# A minibinder against a siphovirus-type tail protein

The target was a siphovirus-type tail component RIFT-related domain-containing protein, possibly represented here by a single domain.

Target sequence: MPFTIFDPNMNKIDYPVGVTPLDFLVSAIEKERYVENIKGIPGPIDYGFDYKDREVTLNFWLRHFHGEHDQKLLKSELYAMLDSQPYFYVSDDRLPTRVLKLAVDEPYLPDRINGSNISTLEFKCQIIGLPFWKTKYSTQEIQKIGYNAIVEKFGLGDGIHQDFLNYDFDSTDFTLWNGGNTTIDPRYMISKITVENLTSDINFAIINLSTSSEFVFNEPLVNQTLTLDGSKILVGANNRLRDSNREYIKLKPGENHIRIRNGSFSKIKFDFPFYYK

Starting minibinder, 73 residues: SRERAREVLRELDRLAREAEKIDRDAYEQAKELIKLLEKAVDSGDEDLLRSRIEIVMKLAREIQEYLERIRRQ

Predicted complex (target, then binder):
Amino acid sequence: MPFTIFDPNMNKIDYPVGVTPLDFLVSAIEKERYVENIKGIPGPIDYGFDYKDREVTLNFWLRHFHGEHDQKLLKSELYAMLDSQPYFYVSDDRLPTRVLKLAVDEPYLPDRINGSNISTLEFKCQIIGLPFWKTKYSTQEIQKIGYNAIVEKFGLGDGIHQDFLNYDFDSTDFTLWNGGNTTIDPRYMISKITVENLTSDINFAIINLSTSSEFVFNEPLVNQTLTLDGSKILVGANNRLRDSNREYIKLKPGENHIRIRNGSFSKIKFDFPFYYK
Amino acid sequence: SRERAREVLRELDRLAREAEKIDRDAYEQAKELIKLLEKAVDSGDEDLLRSRIEIVMKLAREIQEYLERIRRQ
């Protein structure tokens, strides 16, 4: 399937003239299963698995006409494009809302198609970070511009539920939507929770009833901004992880029922993309 | 669809025959477009086929424009 490449700021990168993106090949995610055989117990005992990696290949055609760009110049221009950024986001044109974060580091040689002035050029890519697809947009962007603007900008409203467009709350009990098919774990994924103007005597808590996850900040707070930014726990700009229970709020696919305890605040904000296996 | 692909293949055949009279590189490129589209038809993947039709039509227009530039010179 054809594909589109984006810079780290999610701006589309145009291919050089004569370069055609032909195939974006992505394997299934490799799993590593942990098992143990114990004497006297039939078969291995299964301790679960981890997601490891997936193989990614980009395939291009390099074409030229007589008296125009030659193949050597086209190759040089393509290399310059691929070296222009430290990493890229790449989407399959079939599902244009989802990207993988990739680097192109391996050398290769183009294969000339016999009897023609077309060359095939194949790049093996390295996944940076988790081997999951993510949406180009975040929940804060969905809330800011609305469903119709997302569809206009990105081609479809992948994972968006129109009854759950809000990700800013001023109540202590609310529901938010994770449109991905993968539970968000802030230890490894983009997830930001911001609590503005927070005052708490002791043990301010954020609870996701849907995942049984609970964050507790053990120390008093007086009109502060508390930020759970991935695995970082910040009060203002200061890392305060050691003043917490060191637990993280996981967000399962679908509805997540959140409860806030032991504090007053003006607003709590959830900022995350949707992840897909 | 397969019906749309057959129409495009007929257009590519006409383009290849025209290009053969004018420019060898354009002729060879038109033949490679035919092969690319035929492979997509044989795959049975409807999403791939629709995407290949779009690519092939775009690239065929580039070949036509190139041939027109050559004729004006």

The site combined strands and loops. The target's strands supplied L22, D23 and W61, while its loops supplied M1, P2, the stretch from R63 to E68, R94 and the region around I118. The binder faced this surface with helices 2 and 3.

All structures and outcomes described here were computed, and none was measured in a laboratory. Each design was made from, and compared with, the best one so far, called the reference.

## Design 1: S to A at position 51

This helix 3 substitution was predicted to be neutral. Alanine lay against the target's M1 and P2 just as serine had, suggesting that the hydroxyl contributed little. The starting design remained the reference.

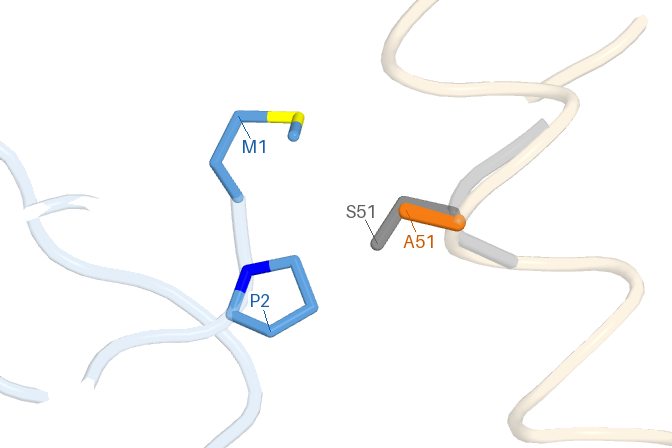
S to A at position 51 beside target M1 and P2, with the old side chain gray, the new one orange and target residues blue. The close-ups each come from a single predicted structure, whose polar contacts are dashed; the text follows the consensus of the predictions, so the two can differ.

## Design 2: E to M at position 32, D to E at 47, I to T at 55

This design was predicted to bind worse and was dropped. In the reference, binder E32 touched target I118, D47 touched R94, and I55 touched P2. The variant could not be placed reliably, so its contacts offered no explanation.

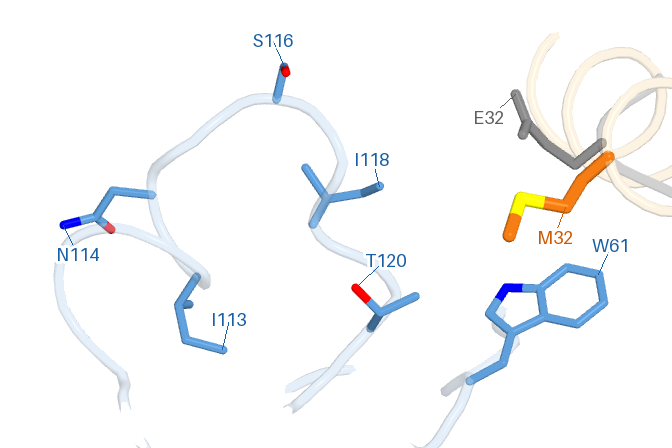
E to M at position 32, with target W61, I118 and T120.

## Design 3: E to N at position 28, D to R at 45, I to N at 63

The modelled interaction was essentially unchanged, and the reference stood. On helix 2, N28 gained a hydrogen bond to the backbone of target G115, while the charge reversal at loop position 45 removed a salt bridge to target R94. Position 63 still met target F65. Gain and loss may have cancelled.

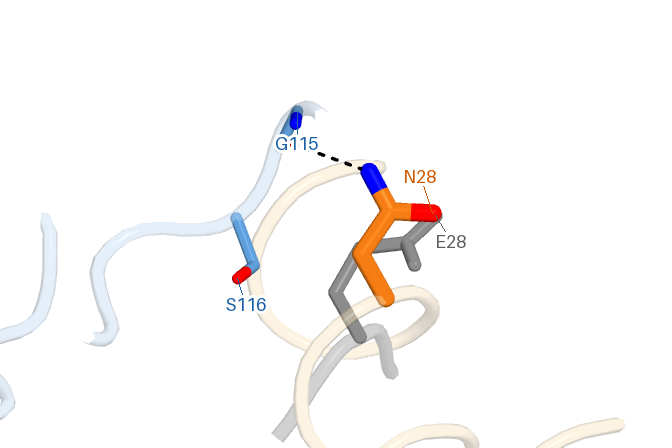
E to N at position 28, with target G115 and S116.

## Design 4: R to N at position 52

With this single substitution, the modelled interaction became much stronger. On helix 3, R52 had formed a salt bridge with target D23 and a hydrogen bond to the backbone of target L22. Asparagine made no lasting contact, but the binder shifted: Q29 and E32 stopped resting against target I118 and met W61. The benefit probably came from this repositioning. Design 4 became the reference.

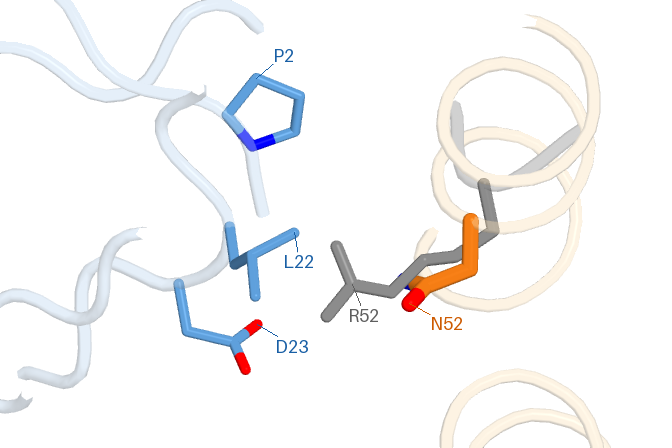
R to N at position 52, with target P2, L22 and D23.

## Design 5: R to D at position 10, V to A at 41, N to R at 52

The combination was predicted to be deleterious and was not kept. Positions 10 and 41 had no stable target contact before or after. R52 recovered its bonds to target L22 and D23, while binder Q29 and E32 lost contact with W61. This resembled a reversal of design 4, making arginine the likeliest cause, though it was not isolated.

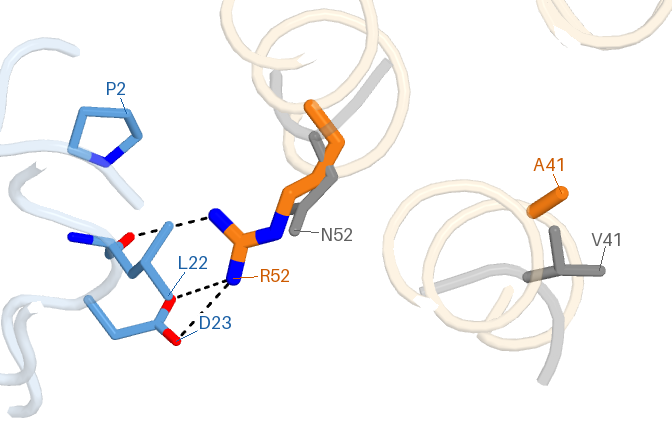
N to R at position 52 and V to A at 41, with target P2, L22 and D23.

## Design 6: R to E at position 2, E to T at 32, N to R at 52

Predicted binding was far worse, and design 4 remained the reference. Binder E32 had hydrogen-bonded to target S119 and the backbone of I118, whereas the shorter threonine kept only the contact with W61. R52 regained its partners, binder R69 lost its salt bridge to target E68, and position 2 stayed out of the interface. The lost polar bonds may have mattered, but no single substitution could be blamed.

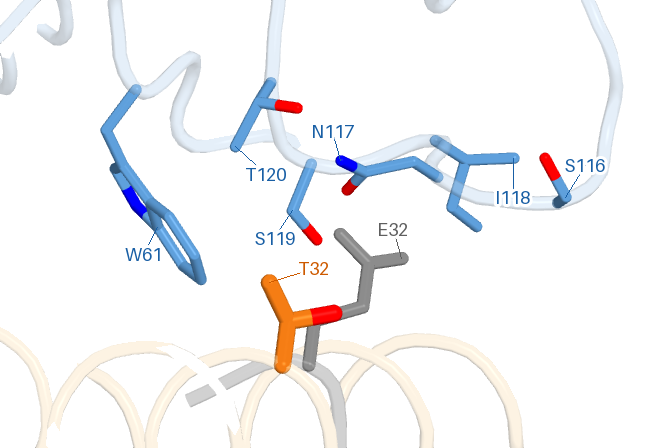
E to T at position 32, with target W61 and S116 through T120.

## Design 7: E to M at position 28, K to E at 35, Y to T at 66

These substitutions greatly weakened the modelled interaction and were discarded. Binder Y66, on helix 3, had rested against target F65 and hydrogen-bonded to the H66 backbone, while positions 28 and 35 had little or no contact. Threonine lacks tyrosine's ring and reach, a plausible cost, although no dependable arrangement emerged to confirm it.

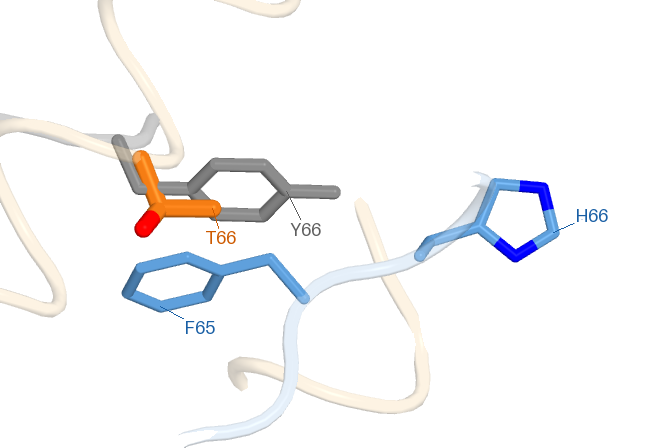
Y to T at position 66, overlaid on the reference pose, with target F65 and H66.

## Design 8: E to L at position 32, S to A at 51, E to Y at 62

This design was predicted to bind far worse and was set aside. Its placement was uncertain. Binder S51 and E62 had only grazed the target, and alanine at 51 had been neutral earlier. Suspicion therefore fell on L32, whose side chain could not reproduce glutamate's hydrogen bonds to target I118 and S119, though the bulky Y62 may also have interfered.

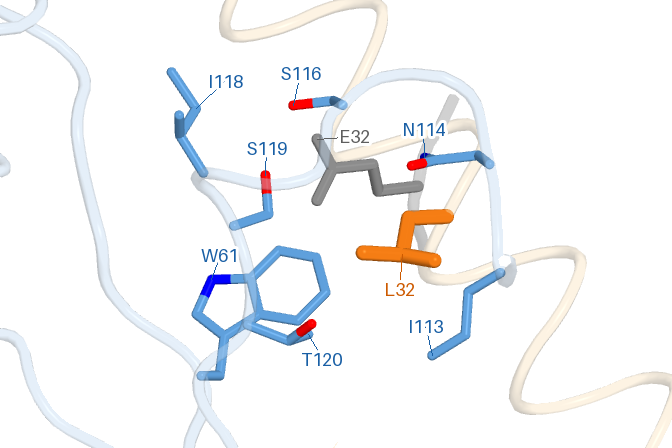
E to L at position 32, with target W61, I118 and S119.

## Design 9: K to E at position 35, D to E at 47, Y to R at 66

The set was predicted to be strongly deleterious, leaving the reference unchanged. Binder D47 had touched target R94, and Y66 had engaged F65 and H66, but the new contacts could not be established. As in design 7, loss of the tyrosine was a reasonable suspect. Both designs also carried E35, however, so the two effects were inseparable.

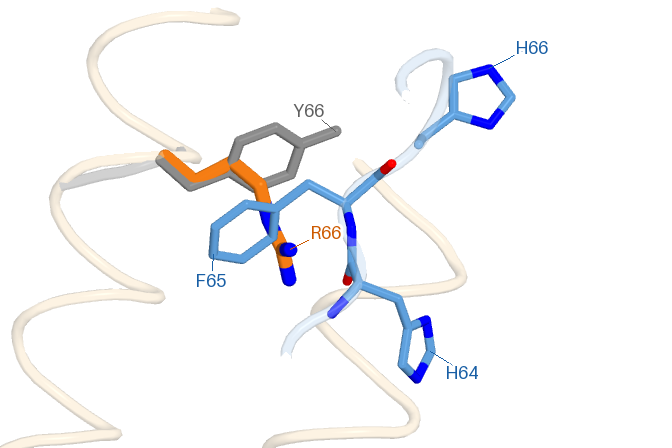
Y to R at position 66, overlaid on the reference pose, with target H64, F65 and H66.

## Design 10: R to P at position 24, E to T at 32, L to Y at 48

The modelled interaction grew stronger. On helix 3, Y48 preserved leucine's contact with target M1 and added a hydrogen bond to target D23, as suits a ring tipped with a hydroxyl. T32 gave up glutamate's hydrogen bonds but lay against target W61 and S119.

P24 made no lasting contact, yet its binder neighbors D23 and D25 both gained hydrogen bonds to the backbone of target H66. Proline may have stiffened the start of helix 2 favorably. The contributions could not be separated, and all three substitutions passed into the new reference.

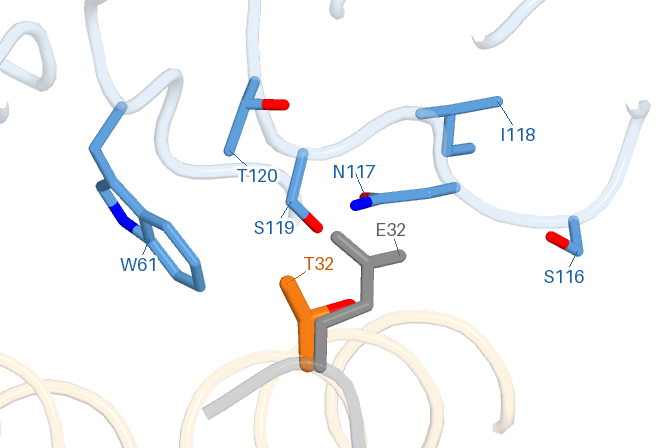
E to T at position 32, with target W61, S119 and neighboring residues.

## Design 11: D to E at position 47, N to R at 52, K to R at 58

These helix 3 substitutions were together predicted to be beneficial. D47 had only brushed target M1, whereas the longer E47 formed a salt bridge with target R94, as did binder D45. R52 again bonded to target D23 and the L22 backbone, and now also lay against L22, as did binder L36. Position 58 still only skimmed target T20.

Arginine at 52 had previously accompanied poorer predictions. Its effect may have depended on its surroundings, or the other substitutions may have outweighed a cost. Design 11 became the reference.

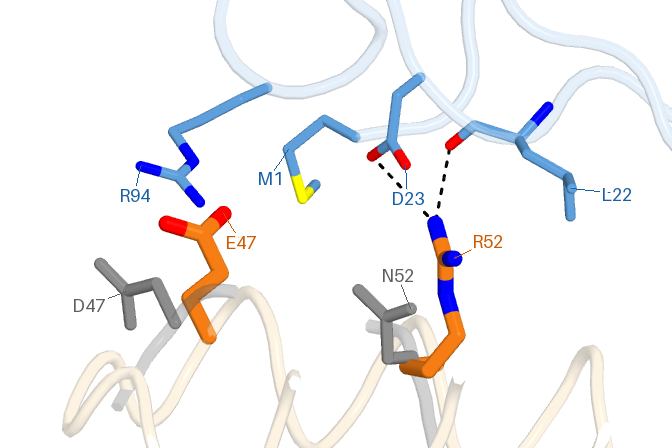
N to R at position 52 and D to E at 47, with target M1, L22, D23 and R94.

## Design 12: L to A at position 33

This helix 2 variant was predicted to bind far worse and was rejected. Both residues touched target W61, but a methyl group can cover much less of an indole ring than leucine can. Binder Q29 also rearranged, gaining hydrogen bonds but losing close packing with target R63 and H64. Nonpolar bulk beside W61 thus appeared important.

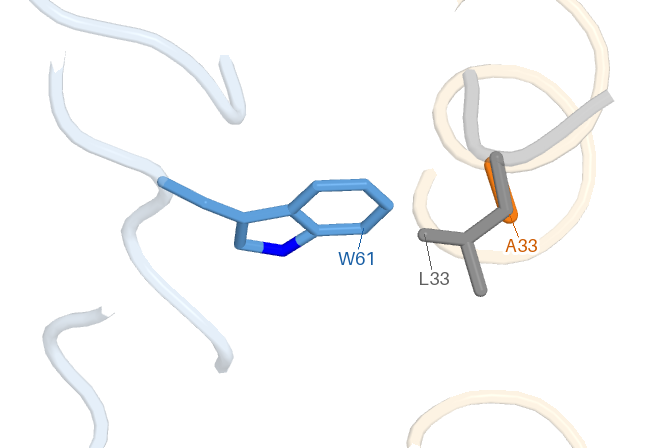
L to A at position 33, with target W61.

## Design 13: L to F at position 36, E to K at 62, R to V at 69

The modelled interaction became much weaker, so the reference stood. F36 retained leucine's contacts with target L22 and W61 and added T120. Helix 3, however, lost two salt bridges, from E62 to target R63 and from R69 to target E68. Poorer charge matching was a likely cause, although crowding by phenylalanine could not be excluded.

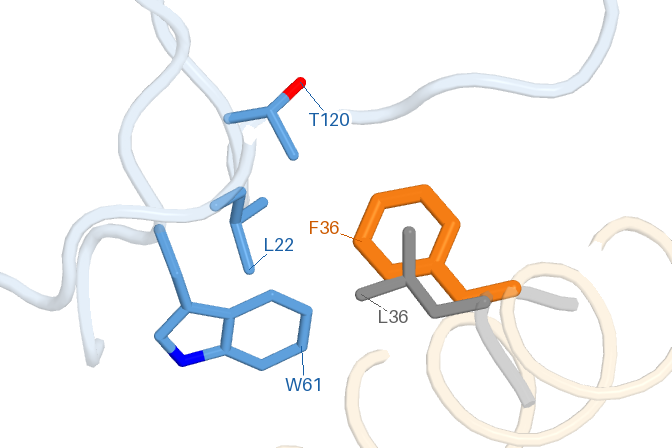
L to F at position 36, with target L22, W61 and T120.

## Design 14: R to K at position 52, I to M at 55, L to F at 59

These helix 3 substitutions were predicted to be strongly deleterious and were not retained. K52 preserved the polar bonds to target L22 and D23 but no longer nestled against L22. M55 and F59 kept their contacts and added target L22 and T20, respectively, while binder Q29 lost packing with target R63 and H64. The new shapes may have disturbed the seating of helix 2.

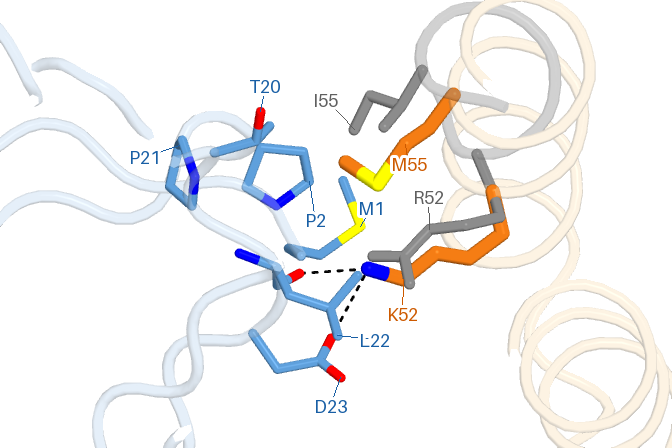
R to K at position 52 and I to M at 55, with target P2, T20, L22 and D23.

## Design 15: Q to K at position 29, Y to S at 48, R to E at 58

Predicted binding was far worse, and none of the three was kept. K29 retained glutamine's hydrogen bond to the backbone of target L62 but lost the one to H64. S48 lost the bond to target D23 and scarcely reached M1, while E58 gave up a marginal contact with target T20. Binder D23 also released target H66. Losses on both helices probably added up.

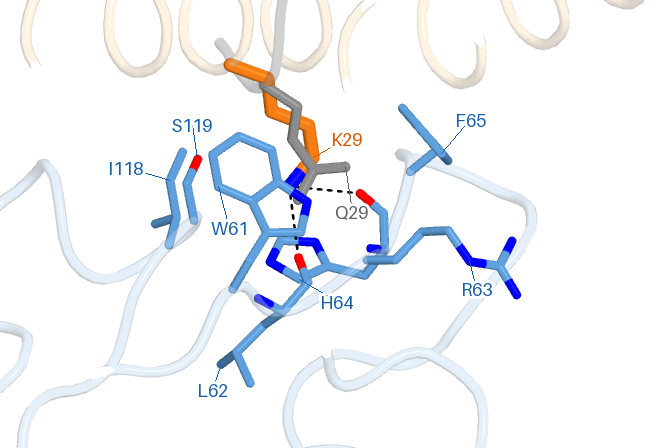
Q to K at position 29, with target W61 through F65.

## Design 16: E to G at position 28, I to L at 55, Y to V at 66

The modelled interaction weakened, and the reference was retained. V66 lacked tyrosine's contacts with target F65 and E68 and its hydrogen bond to the G67 backbone. L55 lost isoleucine's contact with target P2. Position 28 remained peripheral, although glycine can destabilize a helix. Any of these could have contributed.

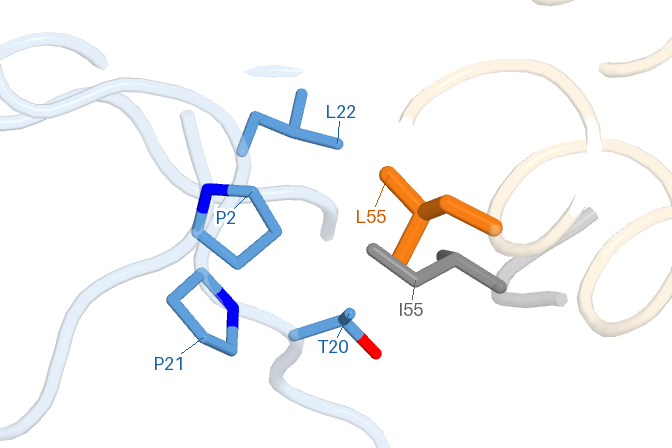
I to L at position 55, with target P2, T20, P21 and L22.

## What the target wants from a binder

Design 11 was the best overall, with a confidently modelled interface, and was predicted to bind far better than the start. It carried R to P at position 24, E to T at 32, D to E at 47, L to Y at 48 and K to R at 58, with position 52 back to arginine.

Final sequence: SRERAREVLRELDRLAREAEKIDPDAYEQAKTLIKLLEKAVDSGDEEYLRSRIEIVMRLAREIQEYLERIRRQ

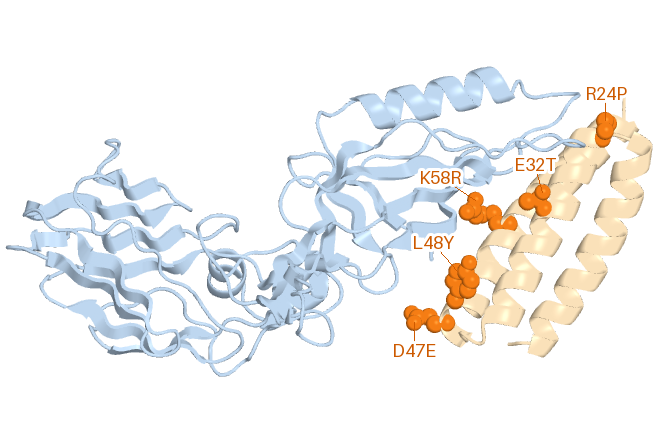
The final complex, with the target pale blue, the binder pale orange and side chains that differ from the start as orange spheres.

On helix 2, the predictions favored covering target W61 with Q29, T32, L33 and L36, assisted by L59 from helix 3. The clearest evidence was for leucine's bulk at 33. Glutamine at 29 also bonded to the target backbone, and the aspartates flanking P24 held target H66.

Along helix 3 and the preceding loop, they favored complementary charges: binder D45 and E47 against target R94, E62 against R63, and R69 against E68. Tyrosines at 48 and 66 each combined packing with a hydrogen bond. Most of these preferences were inferred from grouped substitutions. Position 52 needed judging in context, since its salt bridge to target D23 appeared in both better and worse designs.

The predictions argued against shrinking L33 to alanine, and against combinations that removed either tyrosine, broke the salt bridges at 62 and 69, placed methionine or leucine at 32, or replaced I55. Added contacts alone did not ensure stronger predicted binding.